Designing a nanobody against a Streptomyces DUF5133 protein

The site on this target, a DUF5133 domain-containing protein from Streptomyces, posed a problem of mixed chemistry. Its helical surface and adjoining loops placed a tyrosine and several small, uncharged side chains among acidic and basic ones. A binder had to cover that surface without stripping water from charged groups and leaving them unpaired.

The target sequence was: MLMAHPSVLRELIDRYETLRRLCASAGGVHERRRMDDVTYTLCVTTGTREIEAALRAAQRQLTGTLPEGGGPALRV

The starting nanobody, of 121 residues, was: EVQLVESGGGLVQPGGSLRLSCAASGFTVSSTPMSWVRQAPGKGLEWIGRIFSDGSTDYNPSLKSLVTISRDNSKNTLYLQMNSLRAEDTATYYCATFLPNPDTGRKRVYWGQGTTVTVSS

Predicted structure:
Amino acid sequence: MLMAHPSVLRELIDRYETLRRLCASAGGVHERRRMDDVTYTLCVTTGTREIEAALRAAQRQLTGTLPEGGGPALRV
Amino acid sequence: EVQLVESGGGLVQPGGSLRLSCAASGFTVSSTPMSWVRQAPGKGLEWIGRIFSDGSTDYNPSLKSLVTISRDNSKNTLYLQMNSLRAEDTATYYCATFLPNPDTGRKRVYWGQGTTVTVSS
């Protein structure tokens, strides 16, 4: 399976978690825009529609565990 | 409602060129970033690139010399130009965008159904 490089996925997850914490503490418009950007990047990189699914897919790739039927949501 | 419909796929000879289209409805293509992604048979997803609202583009470095993303705002359509096609470019090509889900208000990715490109002699 061809997926984003593990270091890129790890960086995206770390950035998402940082921004999530900032937004939870009443982050401003700039932090929310950055959150949207990283969420979009995680979703398109993992072939998912929502951040929760994107994080699960990215984590599975980083641990080398992929469910047989749990590949990217847009598999045709 | 948001819909994305890819077209322009088909059989092409190695060395050939092809332009794919992504017709959008329910939103304006210039109002949100849009992306192209592909999936070869039996493989994972490979991000191709993205065009931002201001028209600037960002590409996967390994594909940058082979592809060009553009749009036509009067037709509300996103394009992917591919050149010097090879067998490894055989894949289903999808467009995607990031917009609010009307049911929840939270942003999510909307995907097209894909268009299949086969590069074979």

Residues are numbered sequentially along each chain, not by an antibody scheme. None of these binders was made or assayed, and all structures and binding effects were computed. Each trial mutated the best design so far, called the parent.

In the starting model, the binder's Phe98 and Val109 in CDR3 lay against target Tyr40, while its Ser35 and Ala96 made hydrogen bonds to that residue. Binder Arg106 and Lys107 formed salt bridges with target Glu52 and Asp36, respectively, and framework Trp111 rested on target Val44 and Gly47.

The first trial concerned glutamate in place of Phe52, in CDR2, and predicted binding improved. Neither side chain kept a steady contact with the target. New packing appeared elsewhere, with binder Pro33 and Arg50 against target Tyr40 and binder Glu46 against target Leu2. Exchanging an aromatic ring for a charged group may have let the binder settle differently, but no contact at position 52 explained the gain. Glu52 was carried forward.

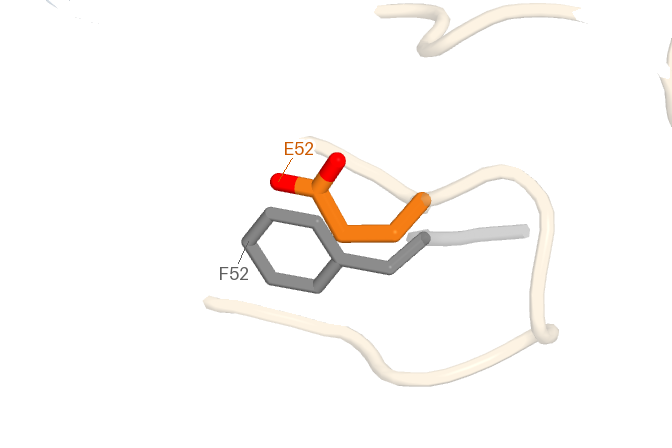
Glutamate in place of Phe52, with no target residue near enough to draw; close-ups show the old side chain in gray, the new one in orange and any target residues in blue. Each close-up shows one of several predicted models, with close polar atoms joined by dashes; only those that persist from model to model count as bonds in the text.

Given arginine in place of Pro33 in CDR1 and tryptophan in place of Phe98 in CDR3, the binder was expected to bind better. Arg33 kept the proline's packing on target Tyr40, lost its backbone hydrogen bond there, and added a salt bridge to target Asp37. Trp98 covered target Asp36, Thr39 and Tyr40 as phenylalanine had, and also made a hydrogen bond to Asp36, which an indole NH can do and a phenyl ring cannot. Binder Arg50 lost its contacts with target Tyr40 and Thr41, and binder Ala96 its hydrogen bond to Tyr40. Pairing both aspartates plausibly outweighed these losses, though the trial could not divide the credit. Both mutations entered the parent.

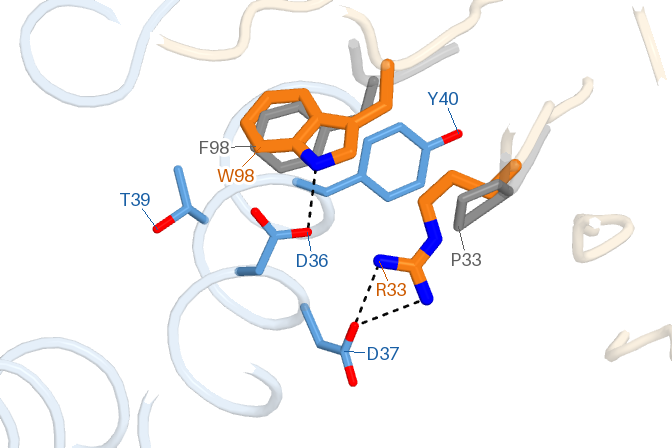
Arginine in place of Pro33 and tryptophan in place of Phe98, with target Asp36, Asp37, Thr39 and Tyr40.

The variant with phenylalanine in place of Arg33 was predicted to lose a great deal of affinity. The ring still lay against target Tyr40 but could not form the salt bridge to Asp37. Binder Arg50 took up that aspartate, while binder Trp98 lost its hydrogen bond to target Asp36 and binder Glu46 left target Leu2. Packing alone seemed insufficient at position 33, even with a positive charge supplied from elsewhere. Arg33 stayed.

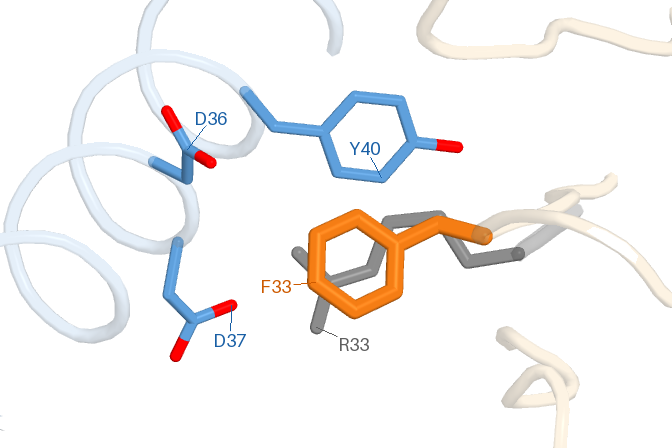
Phenylalanine in place of Arg33, with target Asp36, Asp37 and Tyr40.

With glycine in place of Arg33, computed affinity decreased sharply. The model could not place this variant reliably on the target, so its contacts were unknown. Glycine has no side chain to pair with target Asp37 or cover Tyr40, and it may also have loosened CDR1. The parent was kept.

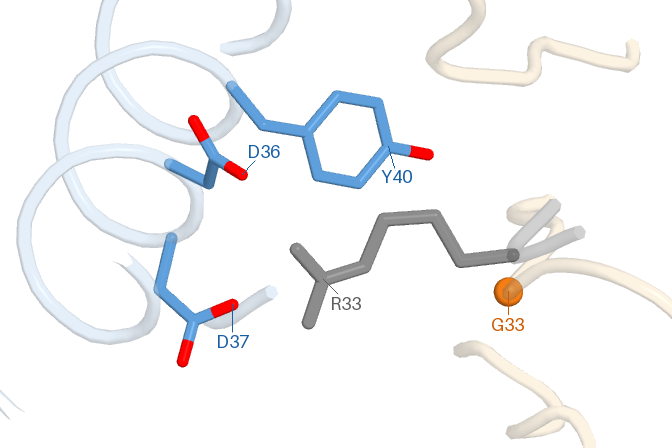
Glycine in place of Arg33, with target Asp36, Asp37 and Tyr40.

For asparagine in place of Trp98, predicted binding went down steeply. No dependable complex emerged. Asparagine can donate a hydrogen bond, as the tryptophan did to target Asp36, but it was probably too small to span Asp36, Thr39 and Tyr40 on the target helix. The mutation was discarded.

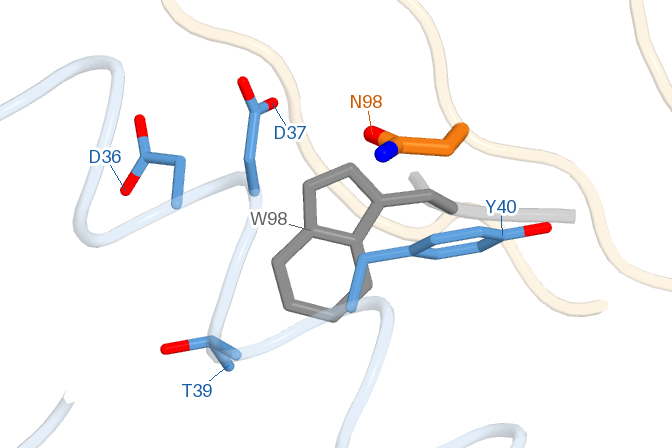
Asparagine in place of Trp98, with target Asp36, Asp37, Thr39 and Tyr40.

Introduced into CDR3, serine in place of Val109 severely compromised the modelled affinity. In the parent, the valine sat against target Tyr40, Cys43 and Val44, and its backbone was hydrogen bonded to that of target Arg49. The variant's binding geometry was uncertain. Serine could in principle make the same backbone bond, so the loss of nonpolar packing was the likelier cause. Val109 was retained.

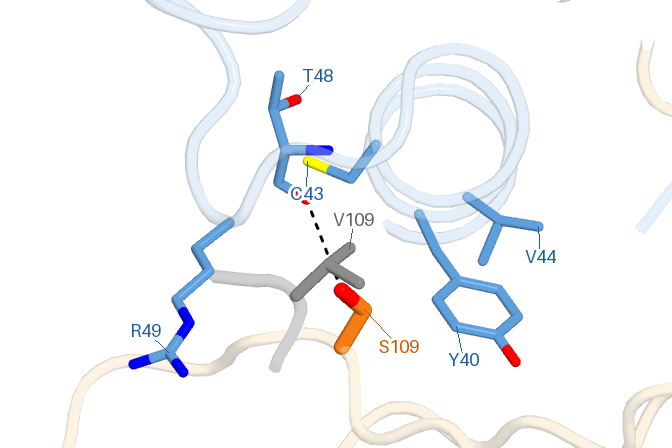
Serine in place of Val109, with target Tyr40, Cys43, Val44, Thr48 and Arg49.

The next trial concerned glutamate in place of Val109, and predicted binding worsened greatly. There was no trustworthy arrangement from which to read contacts. In the valine's position, a carboxylate would have had to shed water against target Tyr40, Cys43 and Val44, a patch that presumably offered little in return. The parent was unchanged.

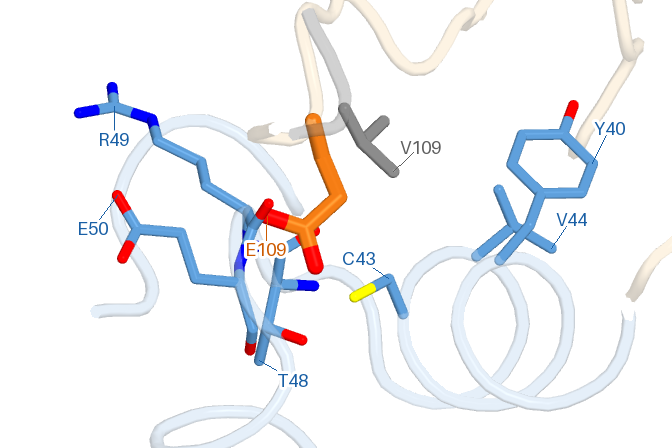
Glutamate in place of Val109, laid onto the parent's pose, with target Tyr40, Cys43, Val44, Thr48, Arg49 and Glu50.

Given arginine in place of Ser35 in CDR1 and asparagine in place of Arg108 in CDR3, the binder was expected to bind far worse. Ser35 had made side-chain and backbone hydrogen bonds with target Tyr40, and Arg108 had leaned on target Arg49 despite their like charges. The variant could not be positioned with confidence. Crowding at position 35 may have outweighed any relief of repulsion, but lost packing at 108 could also have mattered. Neither mutation was kept.

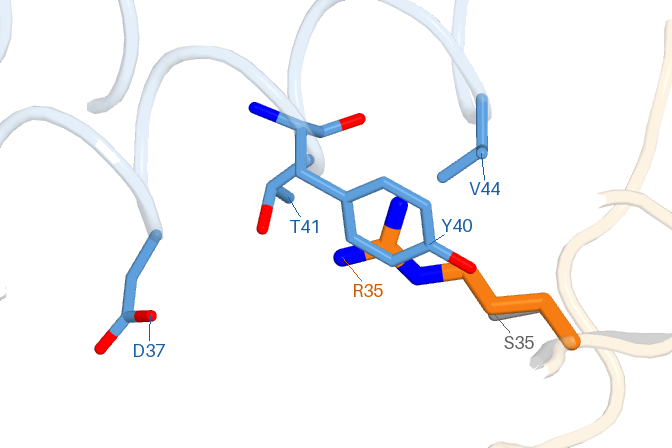
Arginine in place of Ser35, laid onto the parent's pose, with target Asp37, Tyr40, Thr41 and Val44.

The variant with aspartate in place of both Arg50 in CDR2 and Lys107 in CDR3 was predicted to lose much of its affinity. Arg50 had only grazed target Tyr40 and Thr41, whereas Lys107 had formed a salt bridge with target Asp36. Neither new aspartate found a lasting partner. Binder Val37 gained packing on target Val44, but the binder lost the Ser35 backbone bond to target Tyr40, the Trp98 bond to target Asp36 and the Glu46 contact with target Leu2. Reversing two charges near an acidic stretch of helix probably introduced repulsion, although the share of each was unresolved. Both were dropped.

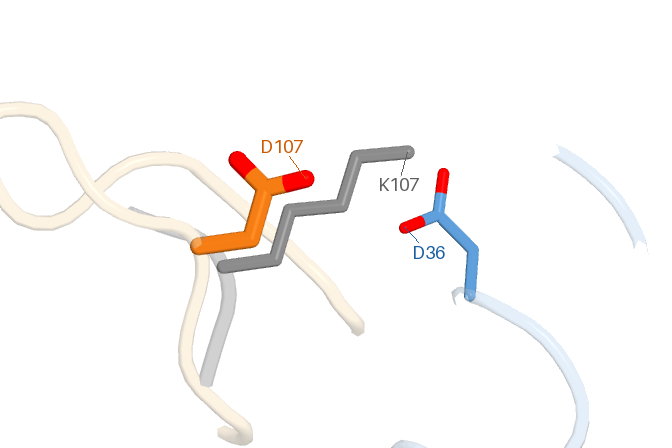
Aspartate in place of Lys107, with target Asp36.

With lysine in place of Arg106, in CDR3, computed affinity decreased. The arginine had formed a salt bridge with target Glu52, and the lysine held no stable contact despite carrying the same charge. Arginine's longer reach and broad guanidinium group may have been needed to engage that carboxylate. Arg106 remained.

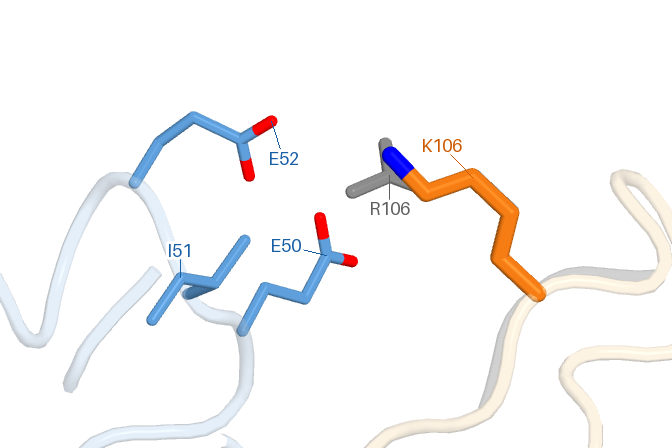
Lysine in place of Arg106, with target Glu50, Ile51 and Glu52.

For tyrosine in place of both Trp98 and Val109, predicted binding went down a long way. The original residues had both packed on target Tyr40, and the variant yielded no credible bound structure. Tyrosine may have been too bulky for the valine's place by target Cys43 and Val44, a poor substitute for the indole at target Asp36, or both. The parent stood.

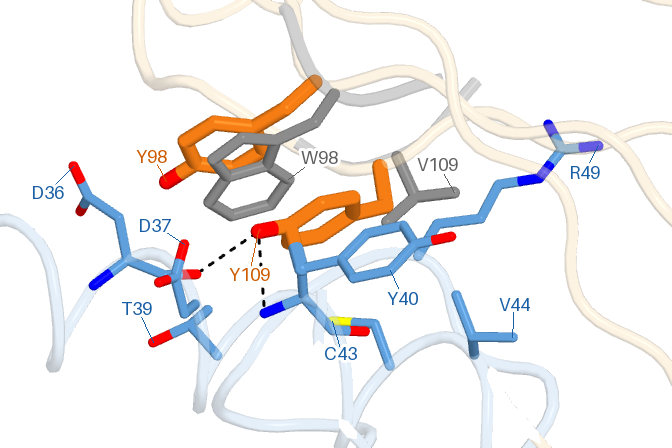
Tyrosine in place of Trp98 and Val109, with target Asp36, Asp37, Thr39, Tyr40, Cys43, Val44 and Arg49.

Introduced into CDR1, serine in place of Met34 improved the modelled affinity. Both residues made only marginal contact with target Tyr40, and binder Glu46 lost its packing on target Leu2, so the contacts did not explain the gain. This position usually points into the nanobody core, and a smaller residue might have adjusted how its neighbours Arg33 and Ser35 were presented. Ser34 was carried forward.

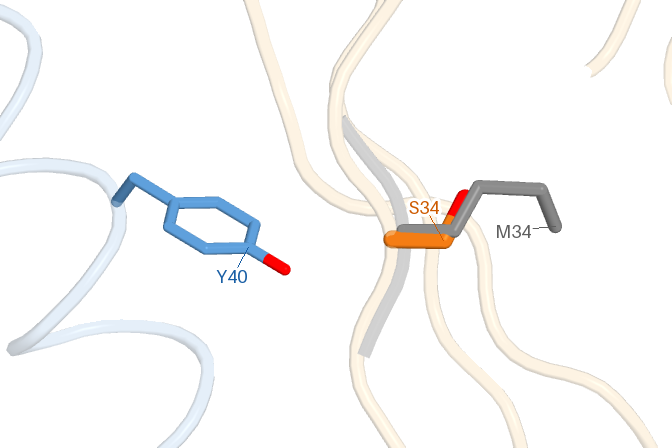
Serine in place of Met34, with target Tyr40.

The next trial concerned leucine in place of Lys107, and predicted binding worsened. In this parent the lysine merely brushed target Asp36, and leucine did the same, so direct contacts gave no clear reason. A positive charge near that aspartate may have helped even without the salt bridge seen in earlier models. Lys107 was kept.

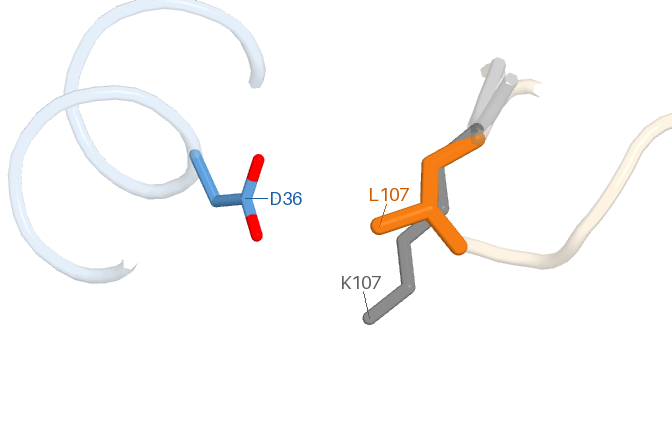
Leucine in place of Lys107, with target Asp36.

Given tyrosine in place of Trp98 as its only mutation, the binder was expected to bind far worse. The tyrosine still lay on target Asp36 and Tyr40, but the packing on Thr39 and the hydrogen bond to Asp36 were gone. An aromatic ring with a donor was apparently not enough, which suggested that the breadth of the indole and the position of its NH mattered. Trp98 stayed.

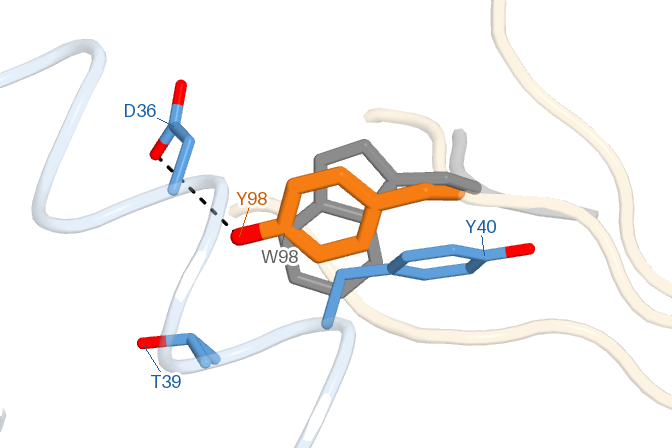
Tyrosine in place of Trp98, with target Asp36, Thr39 and Tyr40.

The variant with leucine in place of Trp98 was predicted to suffer a large loss of affinity. Its placement on the target was unresolved. Leucine is hydrophobic, but its side chain offers neither a donor for target Asp36 nor a wide, flat face for Thr39 and Tyr40, which probably accounted for the loss. It was not adopted.

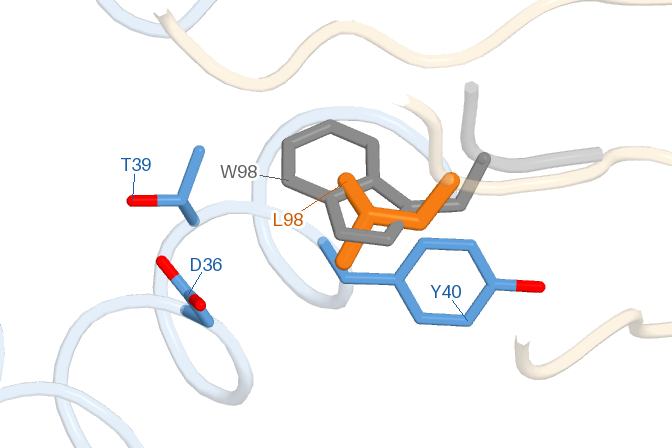
Leucine in place of Trp98, with target Asp36, Thr39 and Tyr40.

With alanine in place of Ser35, computed affinity decreased. The serine's hydrogen bonds with target Tyr40 disappeared, leaving only a glancing contact. Because alanine is serine without the hydroxyl, the result pointed to a role for that polar group beyond small size alone. Ser35 was retained.

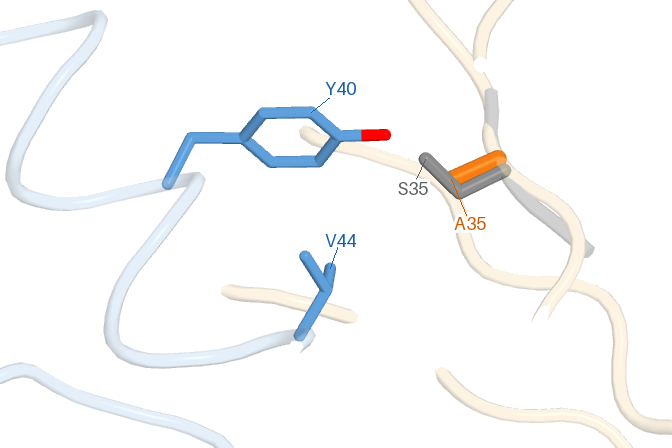
Alanine in place of Ser35, with target Tyr40 and Val44.

For arginine in place of Ser35 together with phenylalanine in place of Arg108, predicted binding fell sharply. Phenylalanine could in principle have rested on target Arg49 without charge repulsion, but the model gave no reliable complex in which to check. Replacing the small hydrogen-bonding partner of target Tyr40 was again a plausible cause. Since Arg108 had been mutated only alongside Ser35, its own contribution remained unknown. The parent was kept.

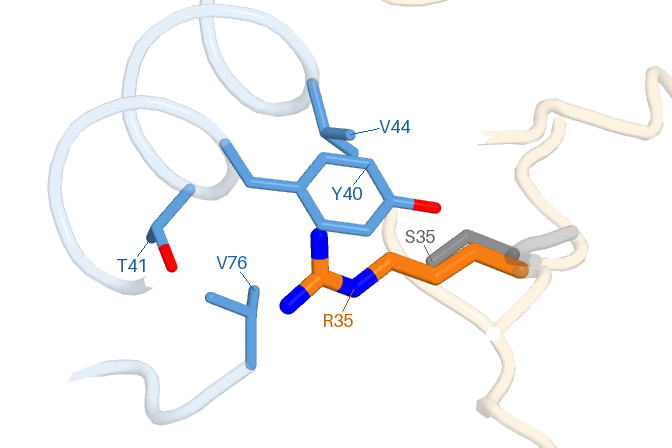
Arginine in place of Ser35, with target Tyr40, Thr41, Val44 and Val76.

Introduced together, asparagine in place of Arg33 and arginine in place of Ser35 greatly compromised the modelled affinity. Asn33 made a backbone hydrogen bond to target Tyr40 but lacked the former packing there and the salt bridge to target Asp37. Arg35 traded the serine's hydrogen bonds for packing on target Tyr40 and Val44 and a hydrogen bond to Thr41. The binder shifted on the target, perhaps to make room for the long side chain, and the new contacts apparently did not repay those lost. Neither mutation could be blamed alone, and neither was kept.

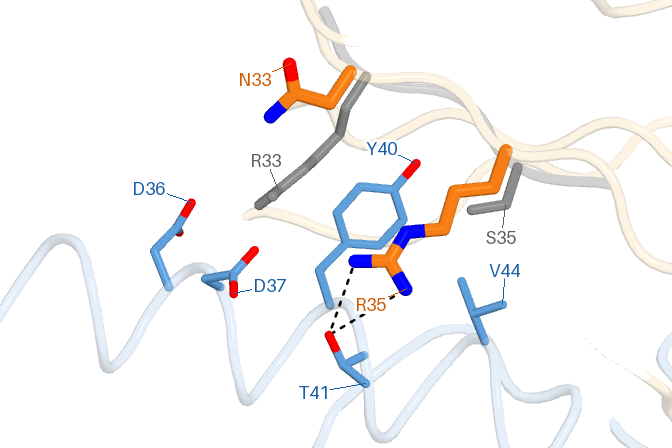
Asparagine in place of Arg33 and arginine in place of Ser35, with target Asp36, Asp37, Tyr40, Thr41 and Val44.

The best design overall carried arginine in place of Pro33, serine in place of Met34, glutamate in place of Phe52 and tryptophan in place of Phe98. It was predicted to bind far better than the starting nanobody, with moderate confidence in the modelled interface.

Its sequence was: EVQLVESGGGLVQPGGSLRLSCAASGFTVSSTRSSWVRQAPGKGLEWIGRIESDGSTDYNPSLKSLVTISRDNSKNTLYLQMNSLRAEDTATYYCATWLPNPDTGRKRVYWGQGTTVTVSS

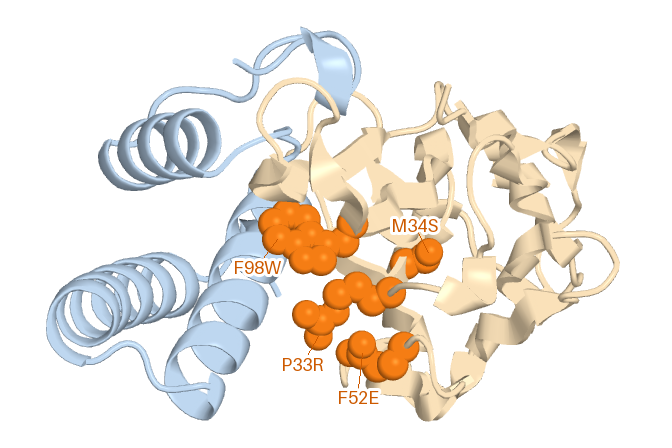
The whole final complex, with the target in pale blue, the binder in pale orange and the side chains that differ from the start as orange spheres.

The predictions favored a binder that surrounded target Tyr40 while pairing the acidic residues nearby. On the binder, that meant arginine at 33 to reach target Asp37, a small hydroxyl side chain at 35 to bond with Tyr40, tryptophan at 98 to cover the helix and bond with target Asp36, and a compact nonpolar residue at 109 against target Tyr40 and Cys43. Arginine at 106 was preferred for target Glu52, and a positive charge at 107 near target Asp36. Binder Glu52 and Ser34 were favored for reasons the contacts left open. The binder's framework added contacts through Leu45, Glu46, Tyr94 and Trp111, none of which was varied.

The predictions argued against removing the charge at binder position 33, putting smaller side chains at 98, making 109 polar or charged, and exchanging Arg106 for lysine. They also disfavored aspartates at 50 and 107 together, and every combination that put a bulky arginine in place of Ser35.